# Shaping a nanobody against a DUF1508 protein

The target is a DUF1508 domain-containing protein from Cupriavidus.

Target sequence: MTGASCYDPPNSGALAMELKYKGREISIQAKKDSGGQWDWSYGIRGHGHRHNTGALAPTESVAIDNAYACAKREIDQATSGDAND

Starting nanobody, numbered sequentially along the chain: QVQLVESGGGSVQAGGSLRLSCAASGSISSLSLMGWYRQAPGKQRELVAAILSLGTTSYADFVKGRFTISRDNAKNTVYLQMNSLKPEDTAVYYCKAARLPSDGSGDYEHYWGQGTQVTVSS

Predicted complex (target, then binder):
Amino acid sequence: MTGASCYDPPNSGALAMELKYKGREISIQAKKDSGGQWDWSYGIRGHGHRHNTGALAPTESVAIDNAYACAKREIDQATSGDAND
Amino acid sequence: QVQLVESGGGSVQAGGSLRLSCAASGSISSLSLMGWYRQAPGKQRELVAAILSLGTTSYADFVKGRFTISRDNAKNTVYLQMNSLKPEDTAVYYCKAARLPSDGSGDYEHYWGQGTQVTVSS
């Protein structure tokens, strides 16, 4: 077992859902846990990968929407900071 | 076991419009995403637009407001309204769908249509 953190890469061979926002490529994965709720993660090309650190989602659809909303917020914050600096 | 059938492609002059349709059939419950990709000769297939099951949309930057994706869940059909077409939009357009198995394990399943040609003349 590697001494991996909570940021271990997604399953090998798993295909993330690809989305775009403001020219940035976003990859999203969702996984159902044993309790029937959904966890999620996203990657932004050039910014790295993030995992959900809050409550799990009740459905896959909500998990995916949550991931995309978080990715968009991260992109907006980076873009706003660049424009203001 | 998802089948995707595209329609609506064809030839138009630059500045014209086309509306693509993609009807999904088969085991279509739990489709998480539907969308459109395109591939021009000698180029890699690229995302054009996607729509999530709750209605959230995503667009490639080159779209710049010219295309609109929409979804009719009752008909399991996704549409791409393409306005202000440019010769650079000439490509085969592929419908795509994705889902995760209902047990939430494993990889996303990805399904592709056979493509529909869009040709934009200057």

All structures and binding effects here are computed predictions, not measurements.

## Around target M17 and L19

With the starting nanobody as the baseline, what does L52I/L100M do?

Prediction: The mutant is predicted to bind far worse and is set aside. In the baseline, CDR2 residue L52 rests against target L19 and I64, and CDR3 residue L100 lies against target W38. The mutant cannot be placed reliably on the target. Both substitutions stay hydrophobic, so shape may be what matters: isoleucine branches closer to the backbone, and methionine is longer and more flexible. Either could be responsible.

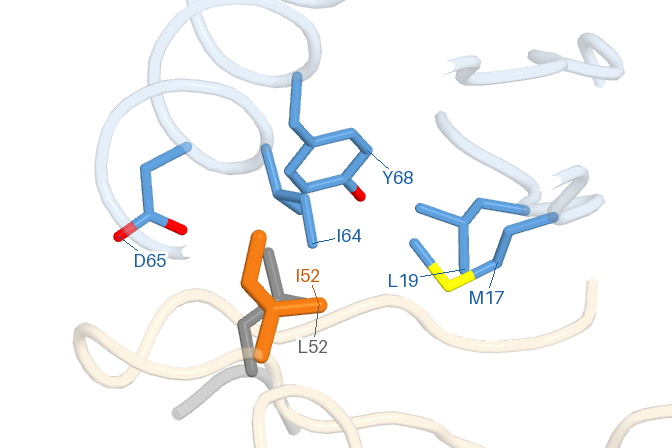
L52I beside target M17, L19, I64, D65 and Y68, with the old side chain in gray, the new one in orange and target residues in blue. Each close-up shows one of several predicted models, with close polar atoms joined by dashes; the text follows the consensus of the predictions, so the two can differ.

What happens when A98V enlarges a small side chain in CDR3?

Prediction: The modelled interaction gets stronger, and A98V joins the baseline. Alanine makes no consistent contact with the target, whereas valine reaches target M17. The added methyl groups probably fill a small gap beside the nonpolar methionine side chain.

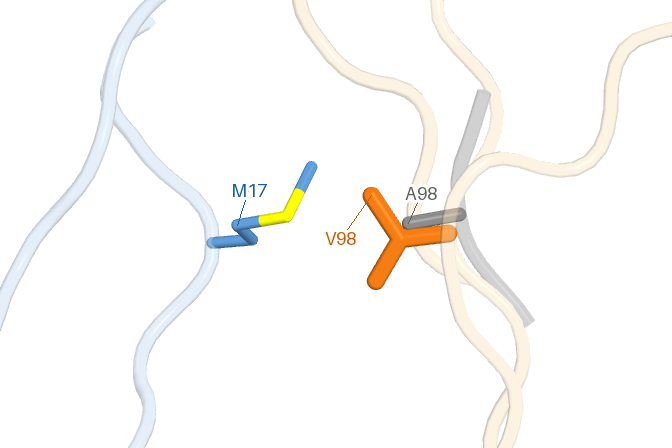
A98V beside target M17.

How does the nanobody respond to L33A/H110N?

Prediction: It is predicted to bind better, and both substitutions are carried forward. In CDR1, L33 lies against target M17 and L19, while alanine only grazes M17. Binder Y37 and A50 now meet that methionine, and binder S58 gains contact with target Y68. In exchange, binder Y108 leaves M17 and binder D61 loses its hydrogen bond to the backbone of target G23.

Position 110 only brushes target A16 before and after. Trimming residue 33 may let the methionine settle differently against the nanobody, but neither substitution is tested alone.

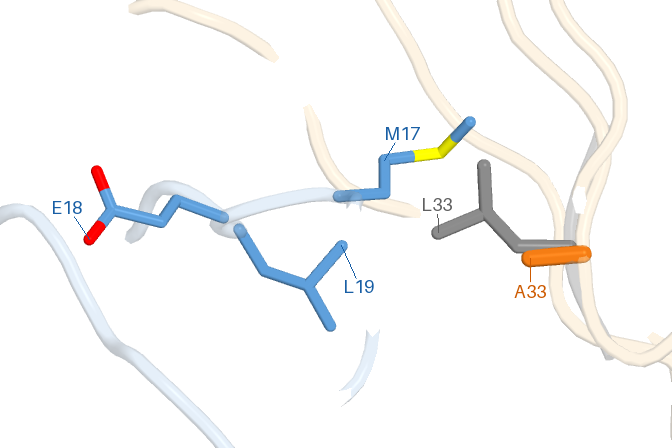
L33A beside target M17, E18 and L19.

What follows from A50Y/Y59Q in CDR2?

Prediction: The modelled interaction gets much weaker, so the baseline stays. Binder A50 sits against target M17, and binder Y59 has only a glancing contact with target K20. The mutant has no dependable bound arrangement. A tyrosine ring may crowd the space around the methionine, although a contribution from Y59Q cannot be excluded.

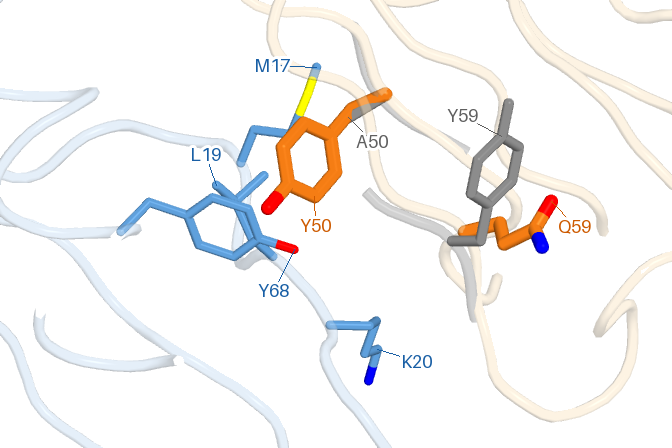
A50Y/Y59Q laid onto the baseline's pose, with target M17, L19, K20 and Y68.

## CDR3 and the target's N-terminal loop

What does an aromatic ring do when introduced by S102Y?

Prediction: This mutant is predicted to bind much worse and is dropped. Neither serine nor tyrosine keeps contact with the target. Elsewhere, target M17 trades binder Y37 for A33. Binder D61 shifts its packing from target G23 to K22 and gains a hydrogen bond to the G23 backbone. These rearrangements do not explain so large a loss.

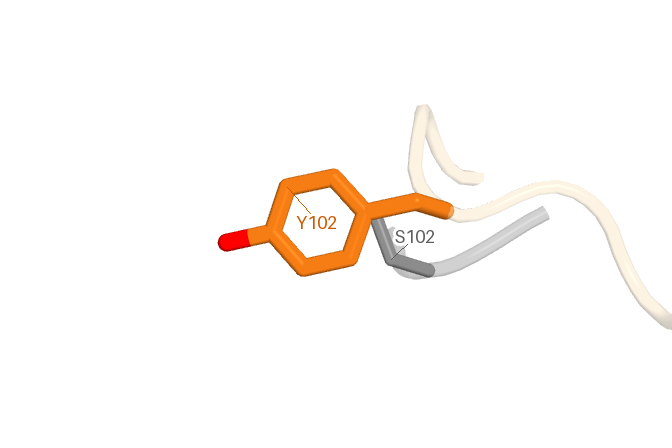
S102Y, with no target residue near enough to draw.

Does it matter if G106S gives a glycine position a side chain?

Prediction: Modelled binding is about the same, and the baseline keeps glycine. G106 skims target G13, while serine lightly touches target S12, G13 and K31. Binder A33 gains contact with target M17, and binder V98 moves from target A16 to L15 and M17. There seems to be room for serine, but little to gain from it.

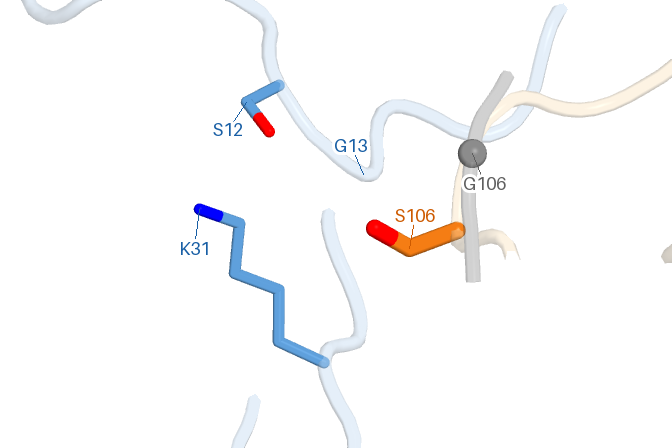
G106S beside target S12, G13 and K31.

What is the combined effect of S102N/D107Y/N110H?

Prediction: The mutant is predicted to bind better and becomes the baseline. Where D107 only grazes target S12, tyrosine lies along target P10, N11 and S12. The restored H110 rests against target A16 more fully than asparagine does, and N102 makes no lasting contact. Binder G106 gains a hydrogen bond between its backbone and that of target G13. Target M17 gains binder A33 and V98 as partners and loses A50.

A broad aromatic ring suits a proline and the adjoining loop, so Y107 is a plausible contributor. Its share cannot be separated from that of the other substitutions.

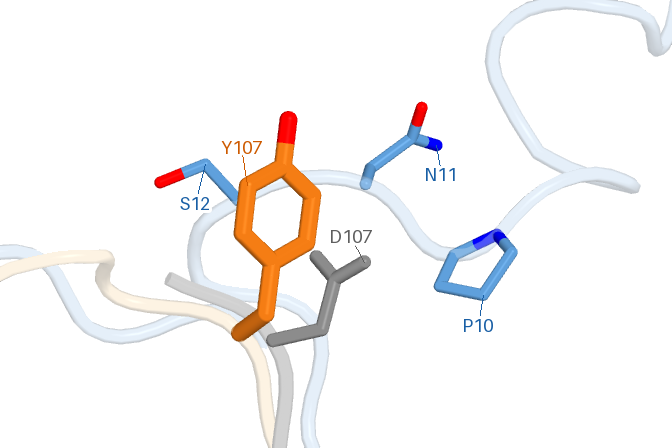
D107Y beside target P10, N11 and S12.

How does Y59F/G106D fare, removing a hydroxyl in CDR2 and adding a charge in CDR3?

Prediction: The modelled interaction is essentially unchanged, and neither substitution is kept. Phenylalanine brushes target K20 just as tyrosine does, and D106 preserves the hydrogen bond to target G13. That bond joins backbone atoms, which probably explains why it survives a new side chain.

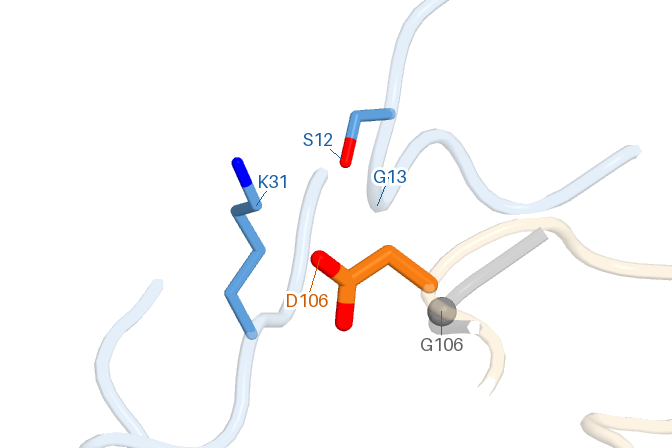
G106D beside target S12, G13 and K31.

What happens when V98L adds one more carbon?

Prediction: The modelled interaction gets far weaker, so valine stays. V98 contacts target A16 and M17, but leucine keeps only M17. Binder K96 loses both its hydrogen bond to the A16 backbone and its contact with M17, and the bond from binder G106 to target G13 disappears.

New contacts from binder Y107 to target L15 and from binder Y108 to target M17 do not compensate. Taken together, alanine, valine and leucine suggest a narrow size window, with valine reaching the loop without disturbing its hydrogen bonds.

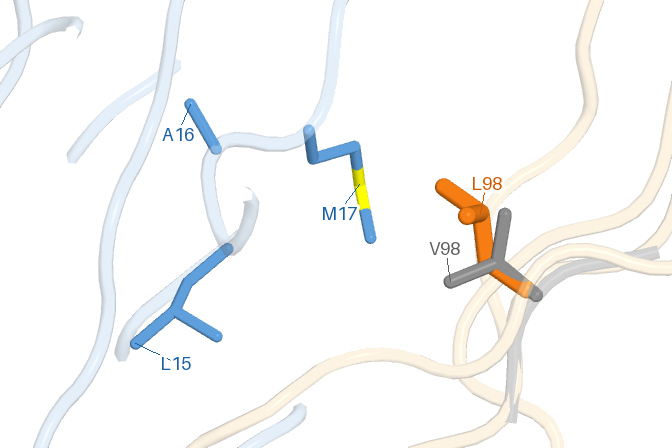
V98L beside target L15, A16 and M17.

## The target's helix and the CDR3 flank

What comes of the polar substitution L54Q in CDR2?

Prediction: The mutant is predicted to bind far worse and is not kept. Leucine spans target S61, V62 and D65 on the helix, whereas glutamine contacts only S61. Binder K96 and G106 lose their hydrogen bonds to the target loop, and binder H110 leaves target A16, although binder D61 gains contacts with target K22 and G23. Despite its polar residues, this helical patch appears to favor leucine's nonpolar surface.

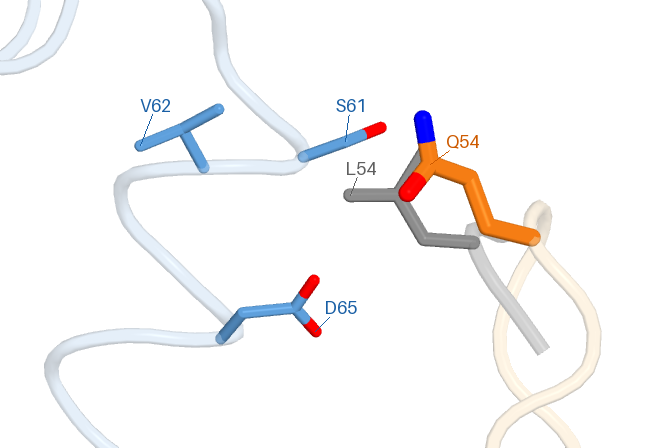
L54Q beside target S61, V62 and D65.

Does a negative charge from N102D make a difference?

Prediction: Modelled binding stays about level, and N102 remains. Neither side chain holds a contact with the target. This CDR3 position seems to accept small polar residues, charged or neutral, though the earlier tyrosine warns against assuming that anything fits.

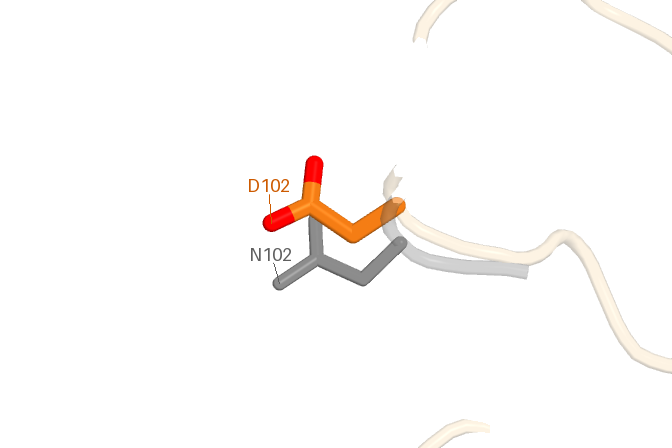
N102D, with no target residue close enough to show.

What does L54F/H110L do to the interaction?

Prediction: It gets much weaker in the model, and the baseline holds. L54 normally covers target S61, V62 and D65, and H110 meets target A16, but the mutant has no trustworthy placement. Phenylalanine may be too bulky for the helical patch, or leucine may be a poor replacement for histidine. The pair does not distinguish these explanations.

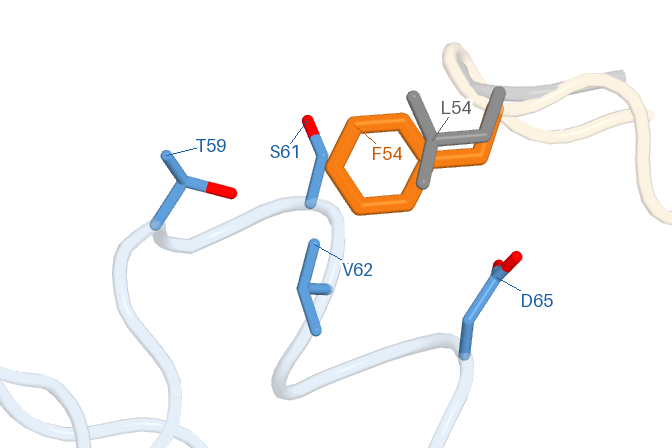
L54F laid onto the baseline's pose, with target T59, S61, V62 and D65.

How does S32Y/T56A, spanning CDR1 and CDR2, compare with the baseline?

Prediction: It is predicted to bind far worse and is discarded. Binder S32 hydrogen-bonds to target E60, while binder T56 hydrogen-bonds to target D65 and leans on target Y68. No reliable complex emerges for the mutant. Short hydroxyl side chains suit these acidic partners, so moving one hydroxyl far outward and deleting the other could each be costly.

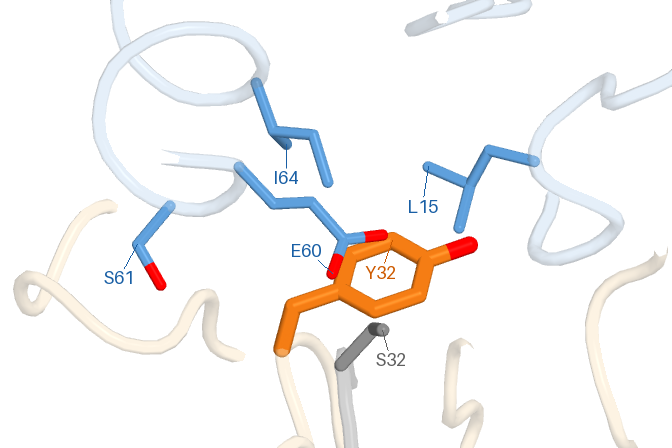
S32Y beside target L15, E60, S61 and I64.

What about two nonpolar replacements, S32V/H110F?

Prediction: The modelled interaction gets far weaker, and neither is adopted. Valine touches target E60 and I64 but cannot make serine's hydrogen bond to E60. Phenylalanine retains the contact with target A16. Binder A50 gains target M17, while binder L47 loses target L19 and binder Y107 loses target N11. Covering a carboxylate while removing one of its bonding partners is a likely cost, though S32V is not tested alone.

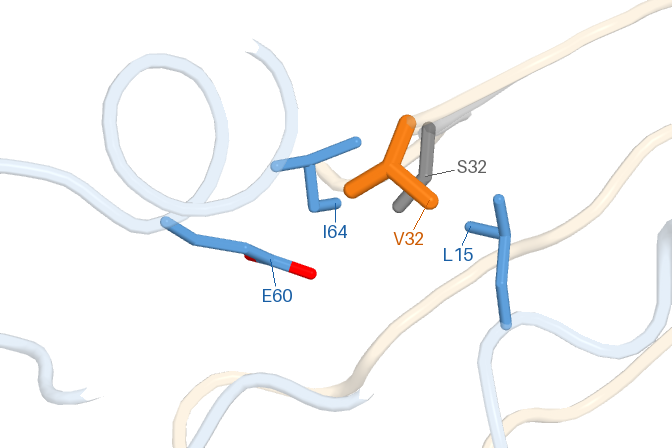
S32V beside target L15, E60 and I64.

## The target's strands and their neighbours

What does A50F do as a single substitution?

Prediction: The mutant is predicted to bind much worse, so alanine stays. In this baseline, A50 only brushes target M17 and L19. Phenylalanine presses against L19, but binder A33 and K96 lose M17, and K96 also loses its hydrogen bond to the backbone of target A16. Binder Y107 and Y108 form new contacts along target A14 to A16. The ring probably displaces the target loop, which would also fit the earlier mutant containing A50Y.

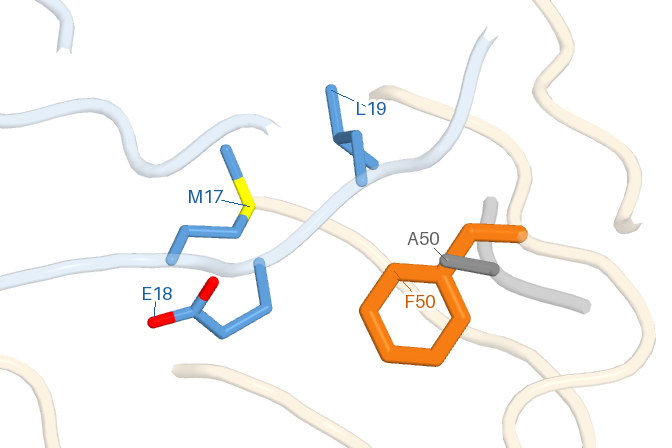
A50F beside target M17, E18 and L19.

How does the nanobody take to S58L/L100K?

Prediction: The modelled interaction gets much weaker, and the pair is left behind. Binder S58 nestles against target L19 and Y68, hydrogen-bonding to Y68 and the backbone of target K20. Binder L100 contacts target W38 and E60. The mutant's position on the target is uncertain. Leucine lacks serine's hydroxyl, and lysine may suit the tryptophan patch poorly despite the nearby glutamate, so either could contribute.

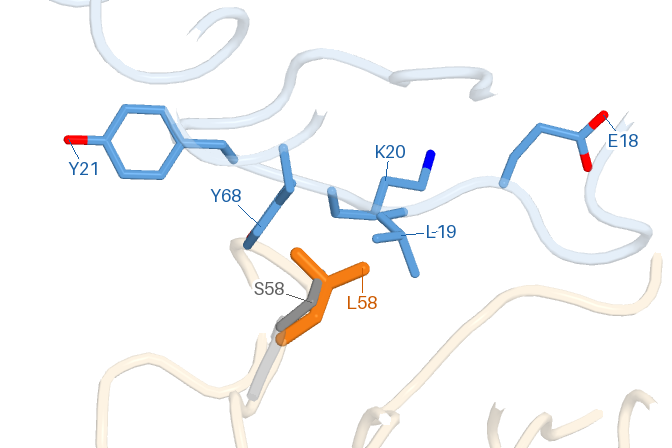
S58L laid onto the baseline's pose, with target E18, L19, K20, Y21 and Y68.

What results from S32W/S58I/Y108R, with a substitution in each CDR?

Prediction: This mutant is predicted to bind far worse, leaving the baseline in place. Binder Y108 lies along target G13, A14, L15 and E60 and, like binder S32, hydrogen-bonds to E60. Binder S58 bonds to target K20 and Y68. The mutant finds no convincing fit. Arginine could in principle pair with the glutamate, but all three hydroxyls are gone, and their effects cannot be separated.

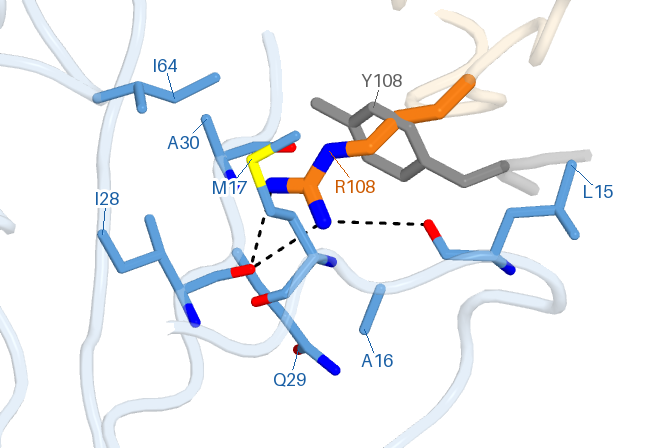
Y108R beside target L15, A16, M17, I28, Q29, A30 and I64.

## The whole interface

The best design carries L33A/A98V/S102N/D107Y. It is predicted to bind far better than the starting nanobody, and its interface is modelled with confidence.

Final sequence: QVQLVESGGGSVQAGGSLRLSCAASGSISSLSAMGWYRQAPGKQRELVAAILSLGTTSYADFVKGRFTISRDNAKNTVYLQMNSLKPEDTAVYYCKAVRLPNDGSGYYEHYWGQGTQVTVSS

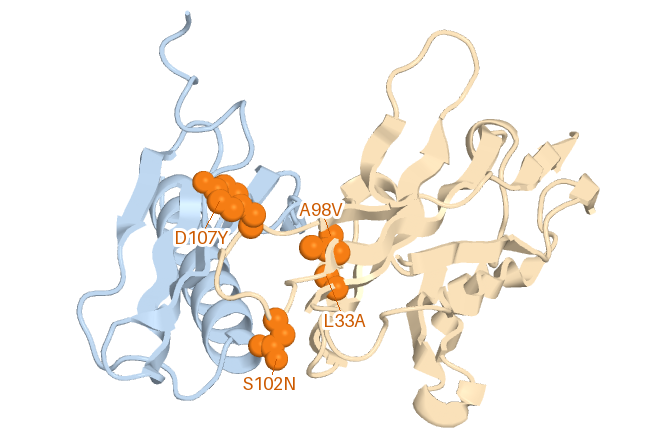
The final complex, with the target in pale blue, the binder in pale orange and side chains that differ from the start as orange spheres.

Around target M17 and L19, the predictions favor closely sized nonpolar side chains: valine at binder position 98, alanine at 33 and 50, and the original leucine at 52. Along the target loop from P10 to A16, they favor binder tyrosines at 107 and 108 and histidine at 110, with the hydrogen bonds from binder K96 and G106 intact.

Facing the target helix, the predictions favor small hydroxyl-bearing residues at binder positions 32, 56 and 58, with leucine at 54. Another leucine at 100 covers target W38. Among these preferences, those at 50, 54 and 98 are the best supported, because single substitutions isolate them.

The models argue against aromatic rings at binder position 50, leucine at 98, glutamine at 54 and tyrosine at 102. More tentatively, they disfavor trading the short hydrogen-bonding side chains at 32, 56 and 58 for nonpolar or bulky ones.